Editing a minibinder against a bacterial C_GCAxxG_C_C family protein

The target, a bacterial C_GCAxxG_C_C family protein or possibly one domain of it: MSRVSQAVELFQQDCACSQAILATYGETLGLDRNRALRLATGFAGGMRMGETCGAVTGALMVLGLRHGGDHSGTRRGRDAVYAAVQQFTSRFQQRNGSVICKDLLGCDISTPEGMQTARQQNLFKTKCTRMVQDAAEILEDMAPGLPPRHD

The starting design, a 93-residue minibinder: SLEEAVEDVSFEIDQVSTALREYRAFQKDVIELIASLEEVAREGGGGAARRARRLVRRYRRDRDWYARAIAKGSRKRDVLREDLEELRELLAQ

Here is the predicted structure of the unmutated complex.
């Protein structure tokens, strides 16, 4: 199974979108699954506020693991992560129009009304699954020190 | 300074090494997926076999892209390691 498909499968099997991304891509970066799930939980549902999408915040945590390396406490390491975050969010916005959960879904799932709308329109299975897939694909297309897959 | 150059090159080697480790894992996943789909294409009937063959062609392109990225990254890392060795020799003088 591809890593993209693994991330989507985790999301479909009851992981939150932030958990699915971090658990799938954190593994090869030294973050065990249990810790990944625990770290990513609070970012789900746009940080419980319908704000930044959990697939995006999960990816940002992966970028921290990937680009910070042994230099994560330094300006050099932070600048590398900041640049990667800007690249990722730009590509995600280009594909999807926003990084904000309530914009992406067209409703605010932090409210009872928005949650009911998302359930009735099956937005988790459709739109959120797409967001997890897109985040995973963008992470795989980005490589530190290498050109992107698409020039 | 030479010390800053050593740190910059060392950081870049770390970045490339991380990318290579990830791409090798991703390529392994795709290779295993291709093998499974080839079995479906050989054993499946009609529509399933046709869909499996389409997916095999798609994932072979991904496999080959990872191979090219790994080769390019490996060459870049070799050059950076040579640069680092030269910088350390200059610093030792």
């Amino acid at each position: 199974m591809s890593r993209v498909s693994q991330a989507v499968e985790l999301f479909q099997q009851d992981c939150a979108c932030s958990q699915a991304i971090l658990a799938t891509y954190g593994e090869t970066l030294g973050l065990d699954r249990n810790r990944a799930l625990r770290l990513a939980t609070g970012f789900a549902g746009g940080m419980r506020m319908g704000e930044t999408c959990g697939a995006v915040t999960g990816a940002l945590m992966v970028l921290g693991l990937r680009h910070g390396g042994d230099h994560s406490g330094t300006r050099r390491g932070r600048d590398a992560v900041y640049a990667a975050v800007q690249q990722f969010t730009s590509r995600f916005q280009q594909r999807n129009g926003s990084v904000i959960c309530k914009d992406l879904l067209g409703c605010d799932i932090s409210t009872p009304e928005g949650m009911q709308t998302a359930r009735q329109q099956n937005l988790f299975k459709t739109k959120c699954t797409r967001m997890v897939q897109d985040a995973a694909e963008i992470l795989e297309d980005m490589a530190p020190g290498l050109p992107p897959r698409h020039d | 300074s030479l010390e800053e150059a050593v740190e910059d090159v060392s950081f870049e080697i770390d970045q490339v090494s991380t990318a290579l480790r990830e791409y090798r894992a991703f390529q392994k996943d795709v290779i295993e997926l291709i093998a499974s789909l080839e079995e479906v294409a050989r054993e499946g009937g009609g529509g399933a076999a046709r869909r499996a063959r389409r997916l095999v062609r798609r994932y072979r392109r991904d496999r080959d892209w990872y191979a090219r990225a790994i080769a390019k990254g490996s060459r870049k890392r070799d050059v950076l390691r040579e640069d680092l060795e030269e910088l350390r020799e200059l610093l030792a003088q």

Every structure and binding effect described here is a computational prediction, not a measurement.

The binder lays its first helix across the target, reaching from target R76 and H71, past H67 and R66, to a patch formed by R3, Y25 and E140. Its second helix meets the loop near the end of the target chain, which includes A143, P144, L146 and R149. Each mutant carries one edit to the binder and is compared with the parent, meaning the best design so far.

1. How does the Y66F mutant bind the target compared with the parent? It is predicted to bind about as well, so the parent stays. Binder Y66, on the second helix, hydrogen bonds to target E140. Phenylalanine keeps the ring but lacks the hydroxyl, and it only grazes target E140 and R149. That hydrogen bond seems to be worth little here.

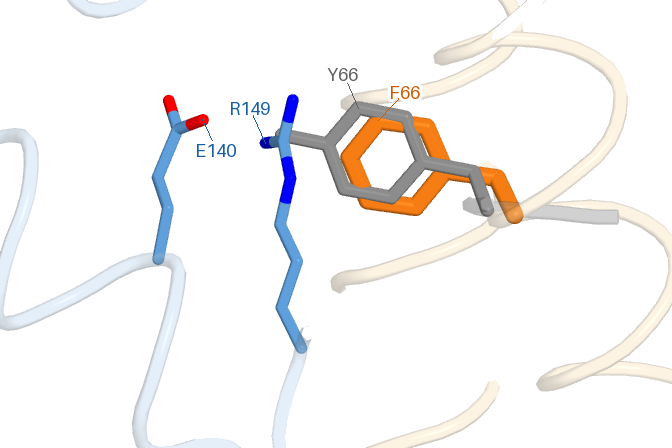
Y66F beside target E140 and R149, with the old side chain in gray, the new one in orange and target residues in blue. In every panel, a dashed line is a polar contact in that particular model; only those that persist from model to model count as bonds in the text.

2. Would swapping the parent for the D62Y mutant improve binding? No, the prediction is a setback. Binder D62, also on the second helix, forms a salt bridge with target R149. With tyrosine there, the complex cannot be modelled reliably. A bulky neutral ring is probably a poor substitute for a small carboxylate facing an arginine.

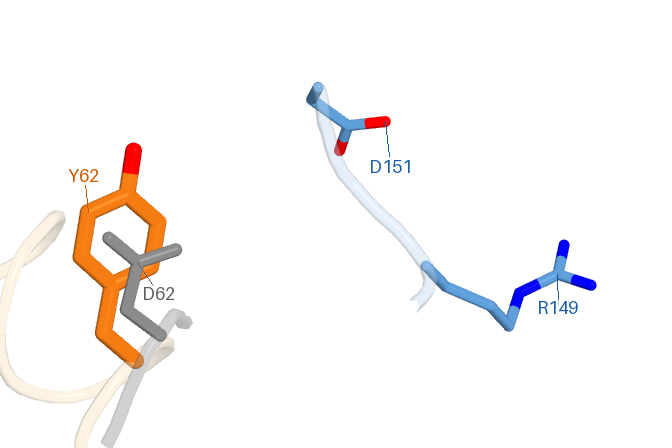
D62Y with target R149 and D151.

3. True or false: does Q15Y strengthen binding? False; predicted binding gets weaker. Binder Q15, on the first helix, hydrogen bonds to both the side chain and backbone of target H67, and rests against H67 and P144. The mutant has no dependable placement on the target. Glutamine's amide can both donate and accept hydrogen bonds, and a larger, stiffer tyrosine likely cannot reproduce its fit.

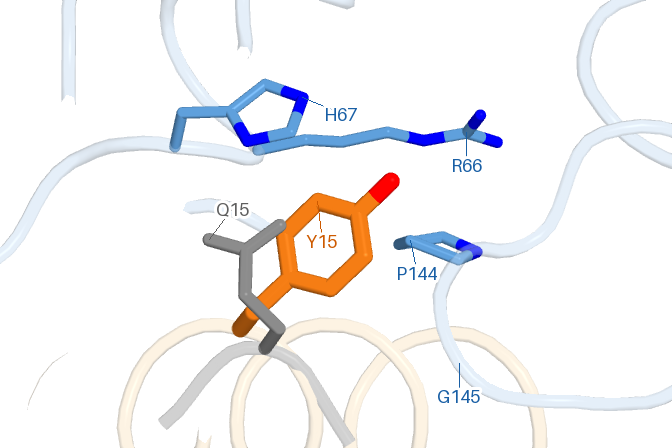
Q15Y among target R66, H67, P144 and G145.

4. How does the A19F mutant compare with the parent? It is predicted to bind more tightly and becomes the new parent. Binder A19, one turn along from Q15, touches target A143 and P144. Phenylalanine keeps P144 and reaches target R66 and H67. Nearby, binder Y23 gains a hydrogen bond to the backbone of target A143 while giving up L146, and binder W65 settles against both A143 and L146. The ring may fill space that alanine leaves empty and help its neighbors seat against the loop.

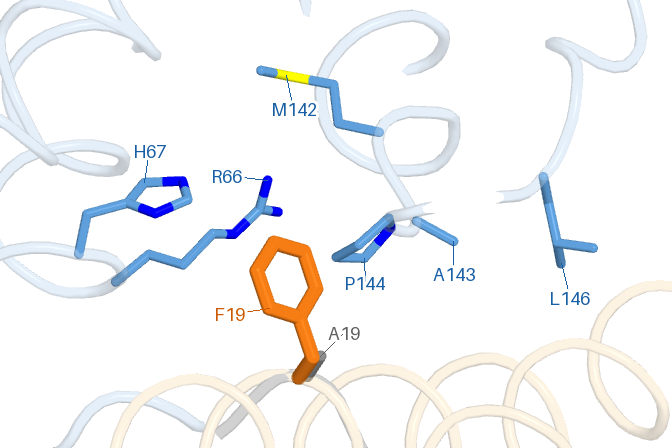
A19F among target R66, H67, M142, A143, P144 and L146.

5. Would the F26Q mutant be an improvement? No, it is a large predicted setback. Binder F26, farther along the first helix, lies against target R3, Y25 and E140. Glutamine leaves the binding arrangement uncertain. Although two of those target residues are charged, their side chains have hydrocarbon stretches that, together with Y25, plausibly suit a flat ring better than a polar amide.

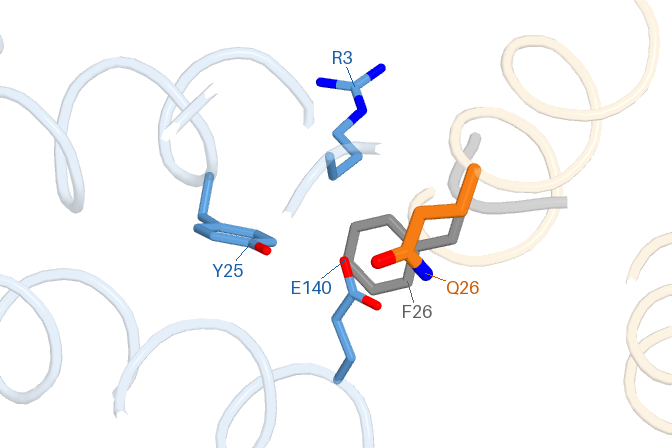
F26Q with target R3, Y25 and E140.

6. True or false: does S10N tighten binding? False; computed binding is essentially unchanged, and the parent is kept. Position 10 is on the binder's first helix, but neither serine nor asparagine makes a lasting contact with the target. Exchanging one small polar group for another out of the target's reach would be expected to matter little.

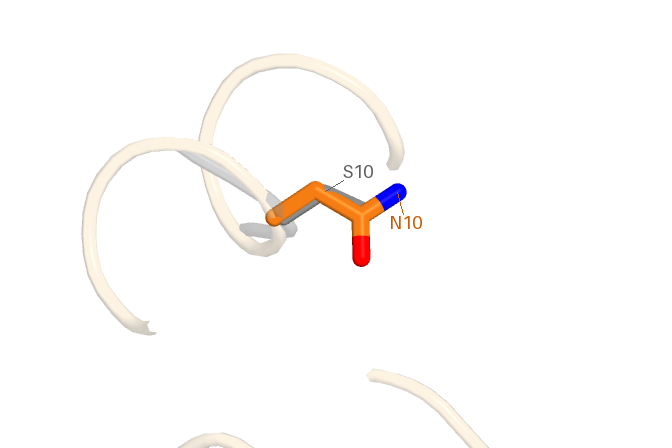
S10N, with no target residue close enough to be drawn.

7. How does the F26A mutant bind relative to the parent? It is predicted to bind far more weakly. Alanine cuts the ring that meets target R3, Y25 and E140 down to a methyl group, and no trustworthy model of the complex emerges. Since alanine is nonpolar and favors helices, the likely problem is lost contact surface. The result with glutamine, then, need not be a matter of polarity alone.

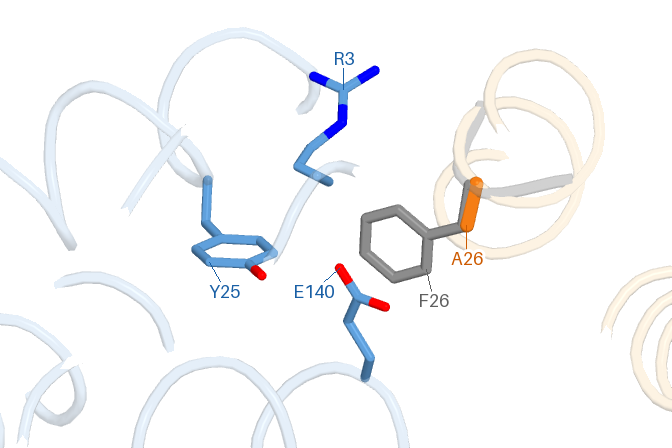
F26A laid onto the earlier design's pose, with target R3, Y25 and E140.

8. Would trading the parent for the E22M mutant help? No, predicted binding falls sharply. Binder E22, in the middle of the first helix, lies along target L29 and R66 and forms a salt bridge with R66. The mutant cannot be placed with confidence. Methionine has the length to offer similar nonpolar contact but carries no charge, which suggests that the pairing with R66 is what matters.

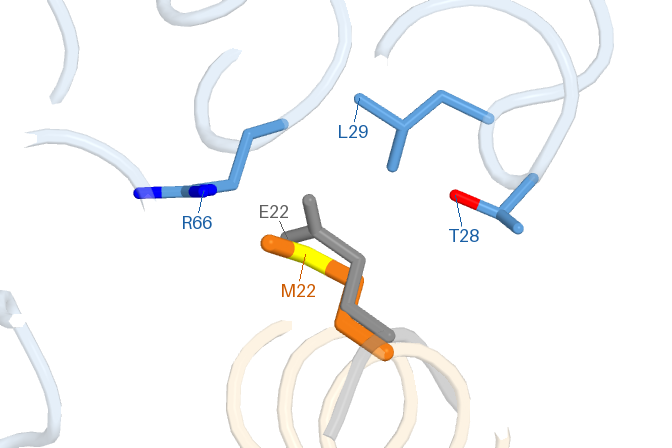
E22M laid onto the earlier design's pose, with target T28, L29 and R66.

9. True or false: does T18Y improve binding? False; it is computed to be much weaker. Binder T18 sits against target R66, the arginine that binder E22 also engages. Tyrosine gives no convincing bound structure, and may crowd R66 or disturb its salt bridge. Notice that a ring helps at position 19, immediately next door: successive residues in a helix point about 100 degrees apart and meet different surroundings.

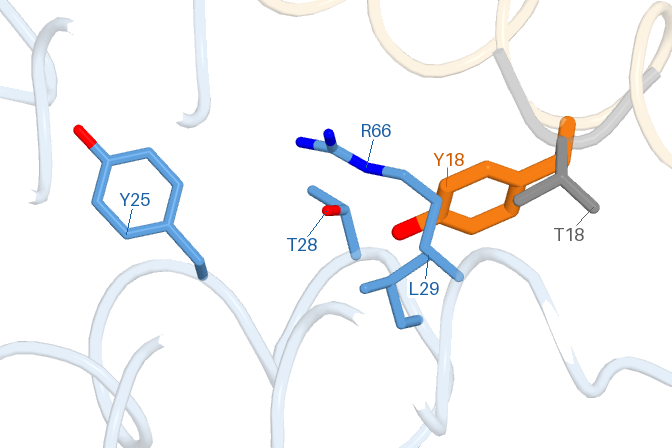
T18Y laid onto the earlier design's pose, with target Y25, T28, L29 and R66.

10. How does the F26R mutant fare against the parent? Its predicted binding is far weaker, with no reliable pose. One might hope for an arginine here to pair with target E140, but it would also bring positive charge close to target R3. Like glutamine and alanine, it lacks the aromatic ring that lies on R3, Y25 and E140, and that shared loss is the simplest explanation.

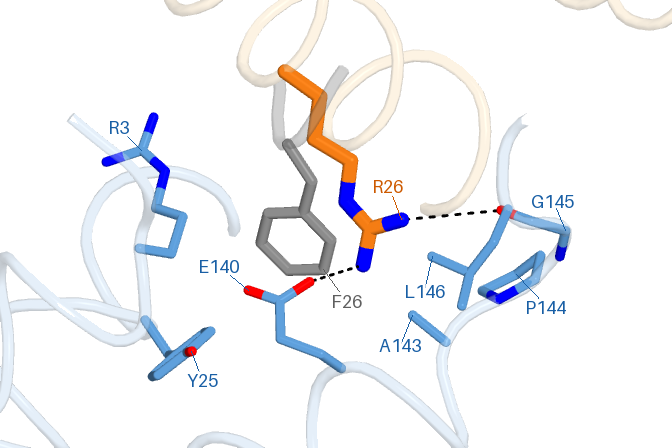
F26R with target R3, Y25, E140 and the stretch from A143 to L146.

11. Would switching to the R21A mutant be a step forward? No, it is predicted to be a lateral change, so the parent stands. Neither arginine nor alanine at this position on the binder's first helix holds a steady contact with the target. Binder Y23 loses a hydrogen bond to the backbone of target M142, apparently at little cost.

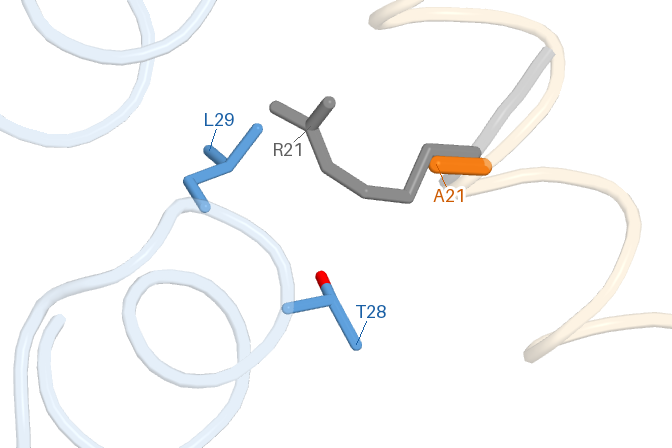
R21A with target T28 and L29.

12. True or false: does Y66F strengthen binding now that the parent carries A19F? True, predicted binding improves, and this mutant becomes the parent. Before the edit, binder Y66 hydrogen bonds to target E140 and R149 and leans on R149; phenylalanine keeps only the leaning contact. Binder W65 gains a hydrogen bond to the backbone of target P147, while binder F19 loses touch with target R66 and H67.

The contacts do not clearly explain the gain, though a small shift along the loop may contribute. The hydroxyl appears dispensable in both backgrounds, yet removing it is neutral in the starting design and helpful here. An edit's value can depend on the rest of the binder.

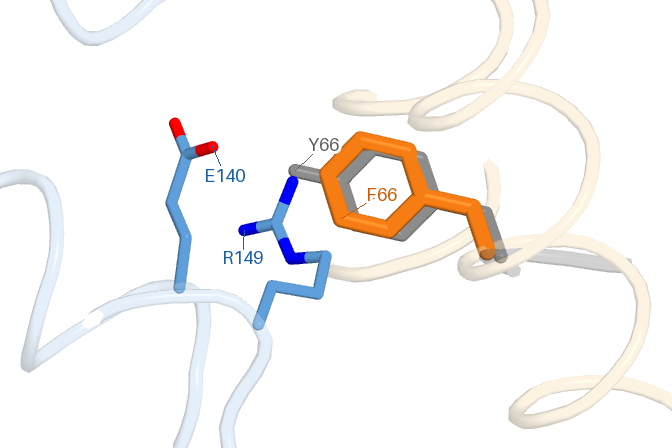
Y66F with target E140 and R149.

13. How does the E7Q mutant bind compared with the parent? It is predicted to bind much as the parent does, and is not carried forward. Binder E7, near the start of the first helix, forms a salt bridge with target R76. Glutamine replaces this with a hydrogen bond. The charge may be expendable because binder D8 also pairs with R76.

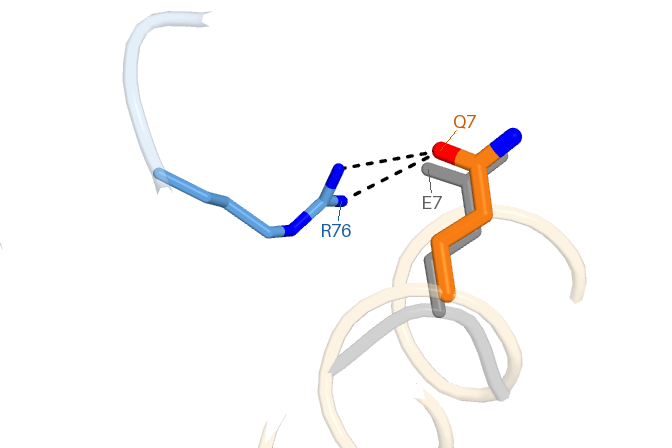
E7Q with target R76.

14. Would adopting the L33G mutant improve on the parent? Yes, the prediction is an improvement, making it the new parent. Binder L33, late in the first helix, contacts target M1, which glycine hardly reaches. Meanwhile binder Y59, on the second helix, comes to rest on target M1 and S2 and hydrogen bonds to the backbone of S2. Glycine usually destabilizes a helix, but removing the leucine may make room for the start of the target chain to meet Y59.

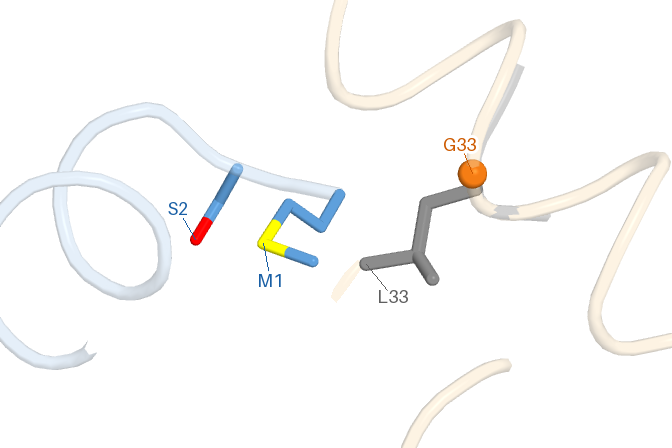
L33G with target M1 and S2.

15. True or false: does A69G strengthen binding? False; the mutant is predicted to bind more weakly. Binder A69, on the second helix, only brushes target A143 and L146, and glycine brushes L146 alone. Elsewhere, binder W65 loses its contact with target A143 and its hydrogen bond to the P147 backbone, and binder Y23 loses its bond to the M142 backbone. Glycine may loosen the helix that supports W65, with no new contact to compensate.

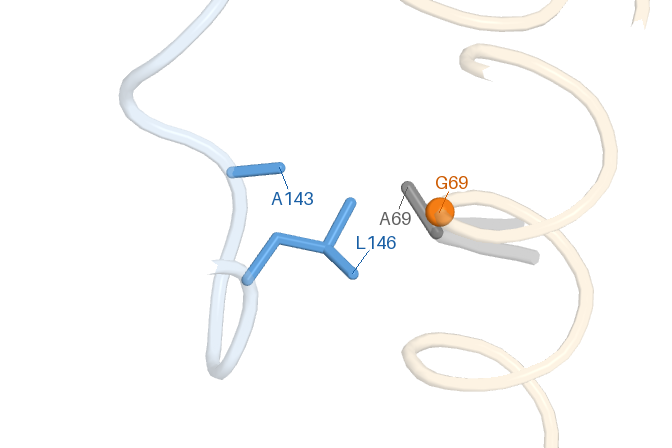
A69G with target A143 and L146.

16. How does F26R perform in the current parent, which has since acquired Y66F and L33G? Again the mutant is predicted to bind far more weakly. With arginine in place of the ring against target R3, Y25 and E140, the complex still cannot be modelled with confidence. The gains elsewhere do not seem to lessen the dependence on binder F26.

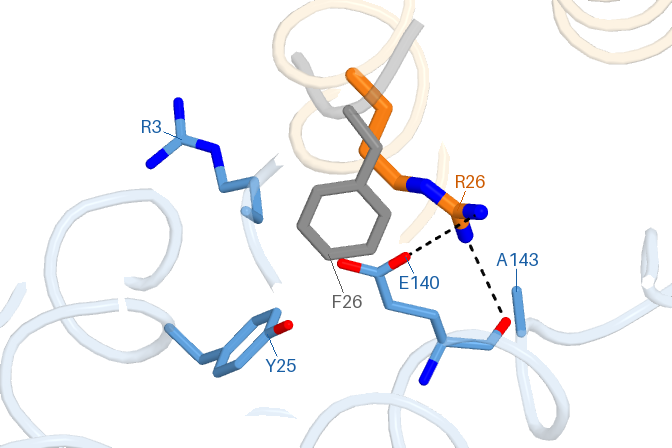
F26R with target R3, Y25, E140 and A143.

17. Would the Y23L mutant be a better choice than the parent? No, it is a predicted setback. Binder Y23, on the first helix, nestles against target E140 and A143 and hydrogen bonds to the backbone at E140, M142 and A143. Leucine touches only target G145, and binder Y59 also loses its contact with target M1. Shorter and unable to hydrogen bond through its side chain, leucine probably cannot hold the loop as tyrosine does.

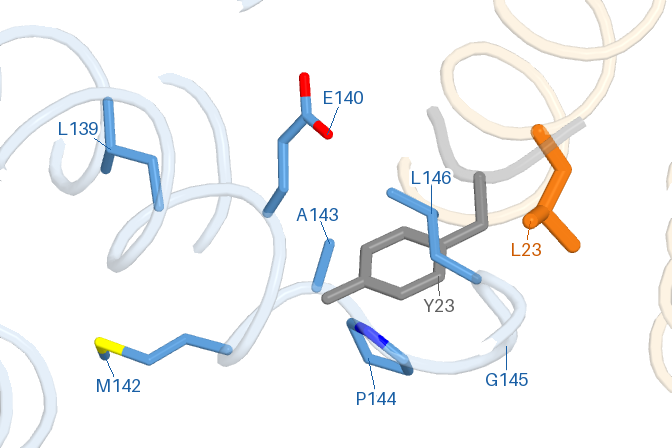
Y23L with target L139, E140 and the stretch from M142 to L146.

18. True or false: does E7R improve binding? False; predicted binding is about the same, and the parent is retained. The salt bridge from binder E7 to target R76 gives way to two positive charges close together, and binder F66 loses a contact with target E140. The contacts would suggest a penalty, yet none is evident. As with glutamine, position 7 appears forgiving, perhaps because it lies at the edge of the interface.

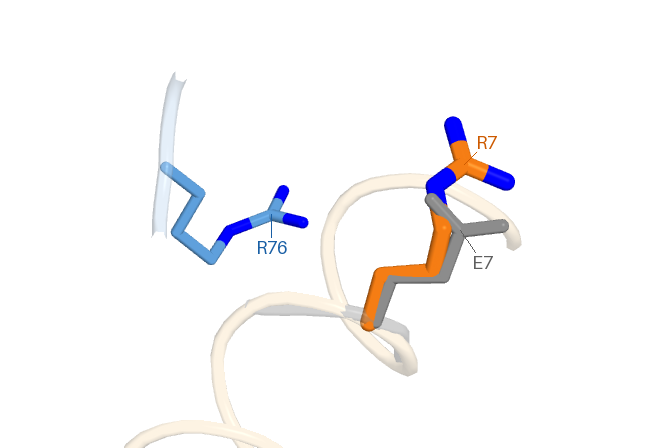
E7R with target R76.

The best design overall is the mutant from trial 14, which carries A19F, Y66F and L33G. It is predicted to bind far better than the starting design, and its interface is modelled with confidence.

Its sequence: SLEEAVEDVSFEIDQVSTFLREYRAFQKDVIEGIASLEEVAREGGGGAARRARRLVRRYRRDRDWFARAIAKGSRKRDVLREDLEELRELLAQ

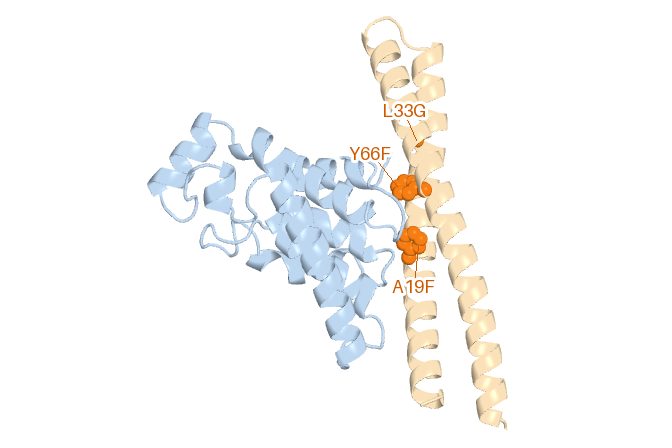
The whole final complex, with the target in pale blue, the binder in pale orange and the side chains that differ from the start as orange spheres.

What does this target want from a binder? The predictions chiefly favor a first helix with F26 against target R3, Y25 and E140, a negatively charged E22 paired with target R66, and a compact T18 beside that same arginine. They also favor Q15 hydrogen bonding to target H67, a phenylalanine at 19 against target A143 and P144, and Y23 bonding to the backbone of the target's loop.

On the second helix, they favor the acidic D62 opposite target R149, alanine over glycine at 69 and, with F19 present, phenylalanine at 66. Glycine at 33 is preferred to leucine, apparently because it lets Y59 meet the start of the target chain. Binder D8, F11, D29, W65 and K72 also make contacts in the final model, but their importance is untested. Positions 7, 10 and 21 tolerate the edits tried.

The predictions argue most strongly against giving up the ring at 26, removing the charge at 22 or putting a bulky ring at 18. They also disfavor tyrosine at 15 or 62 and leucine at 23.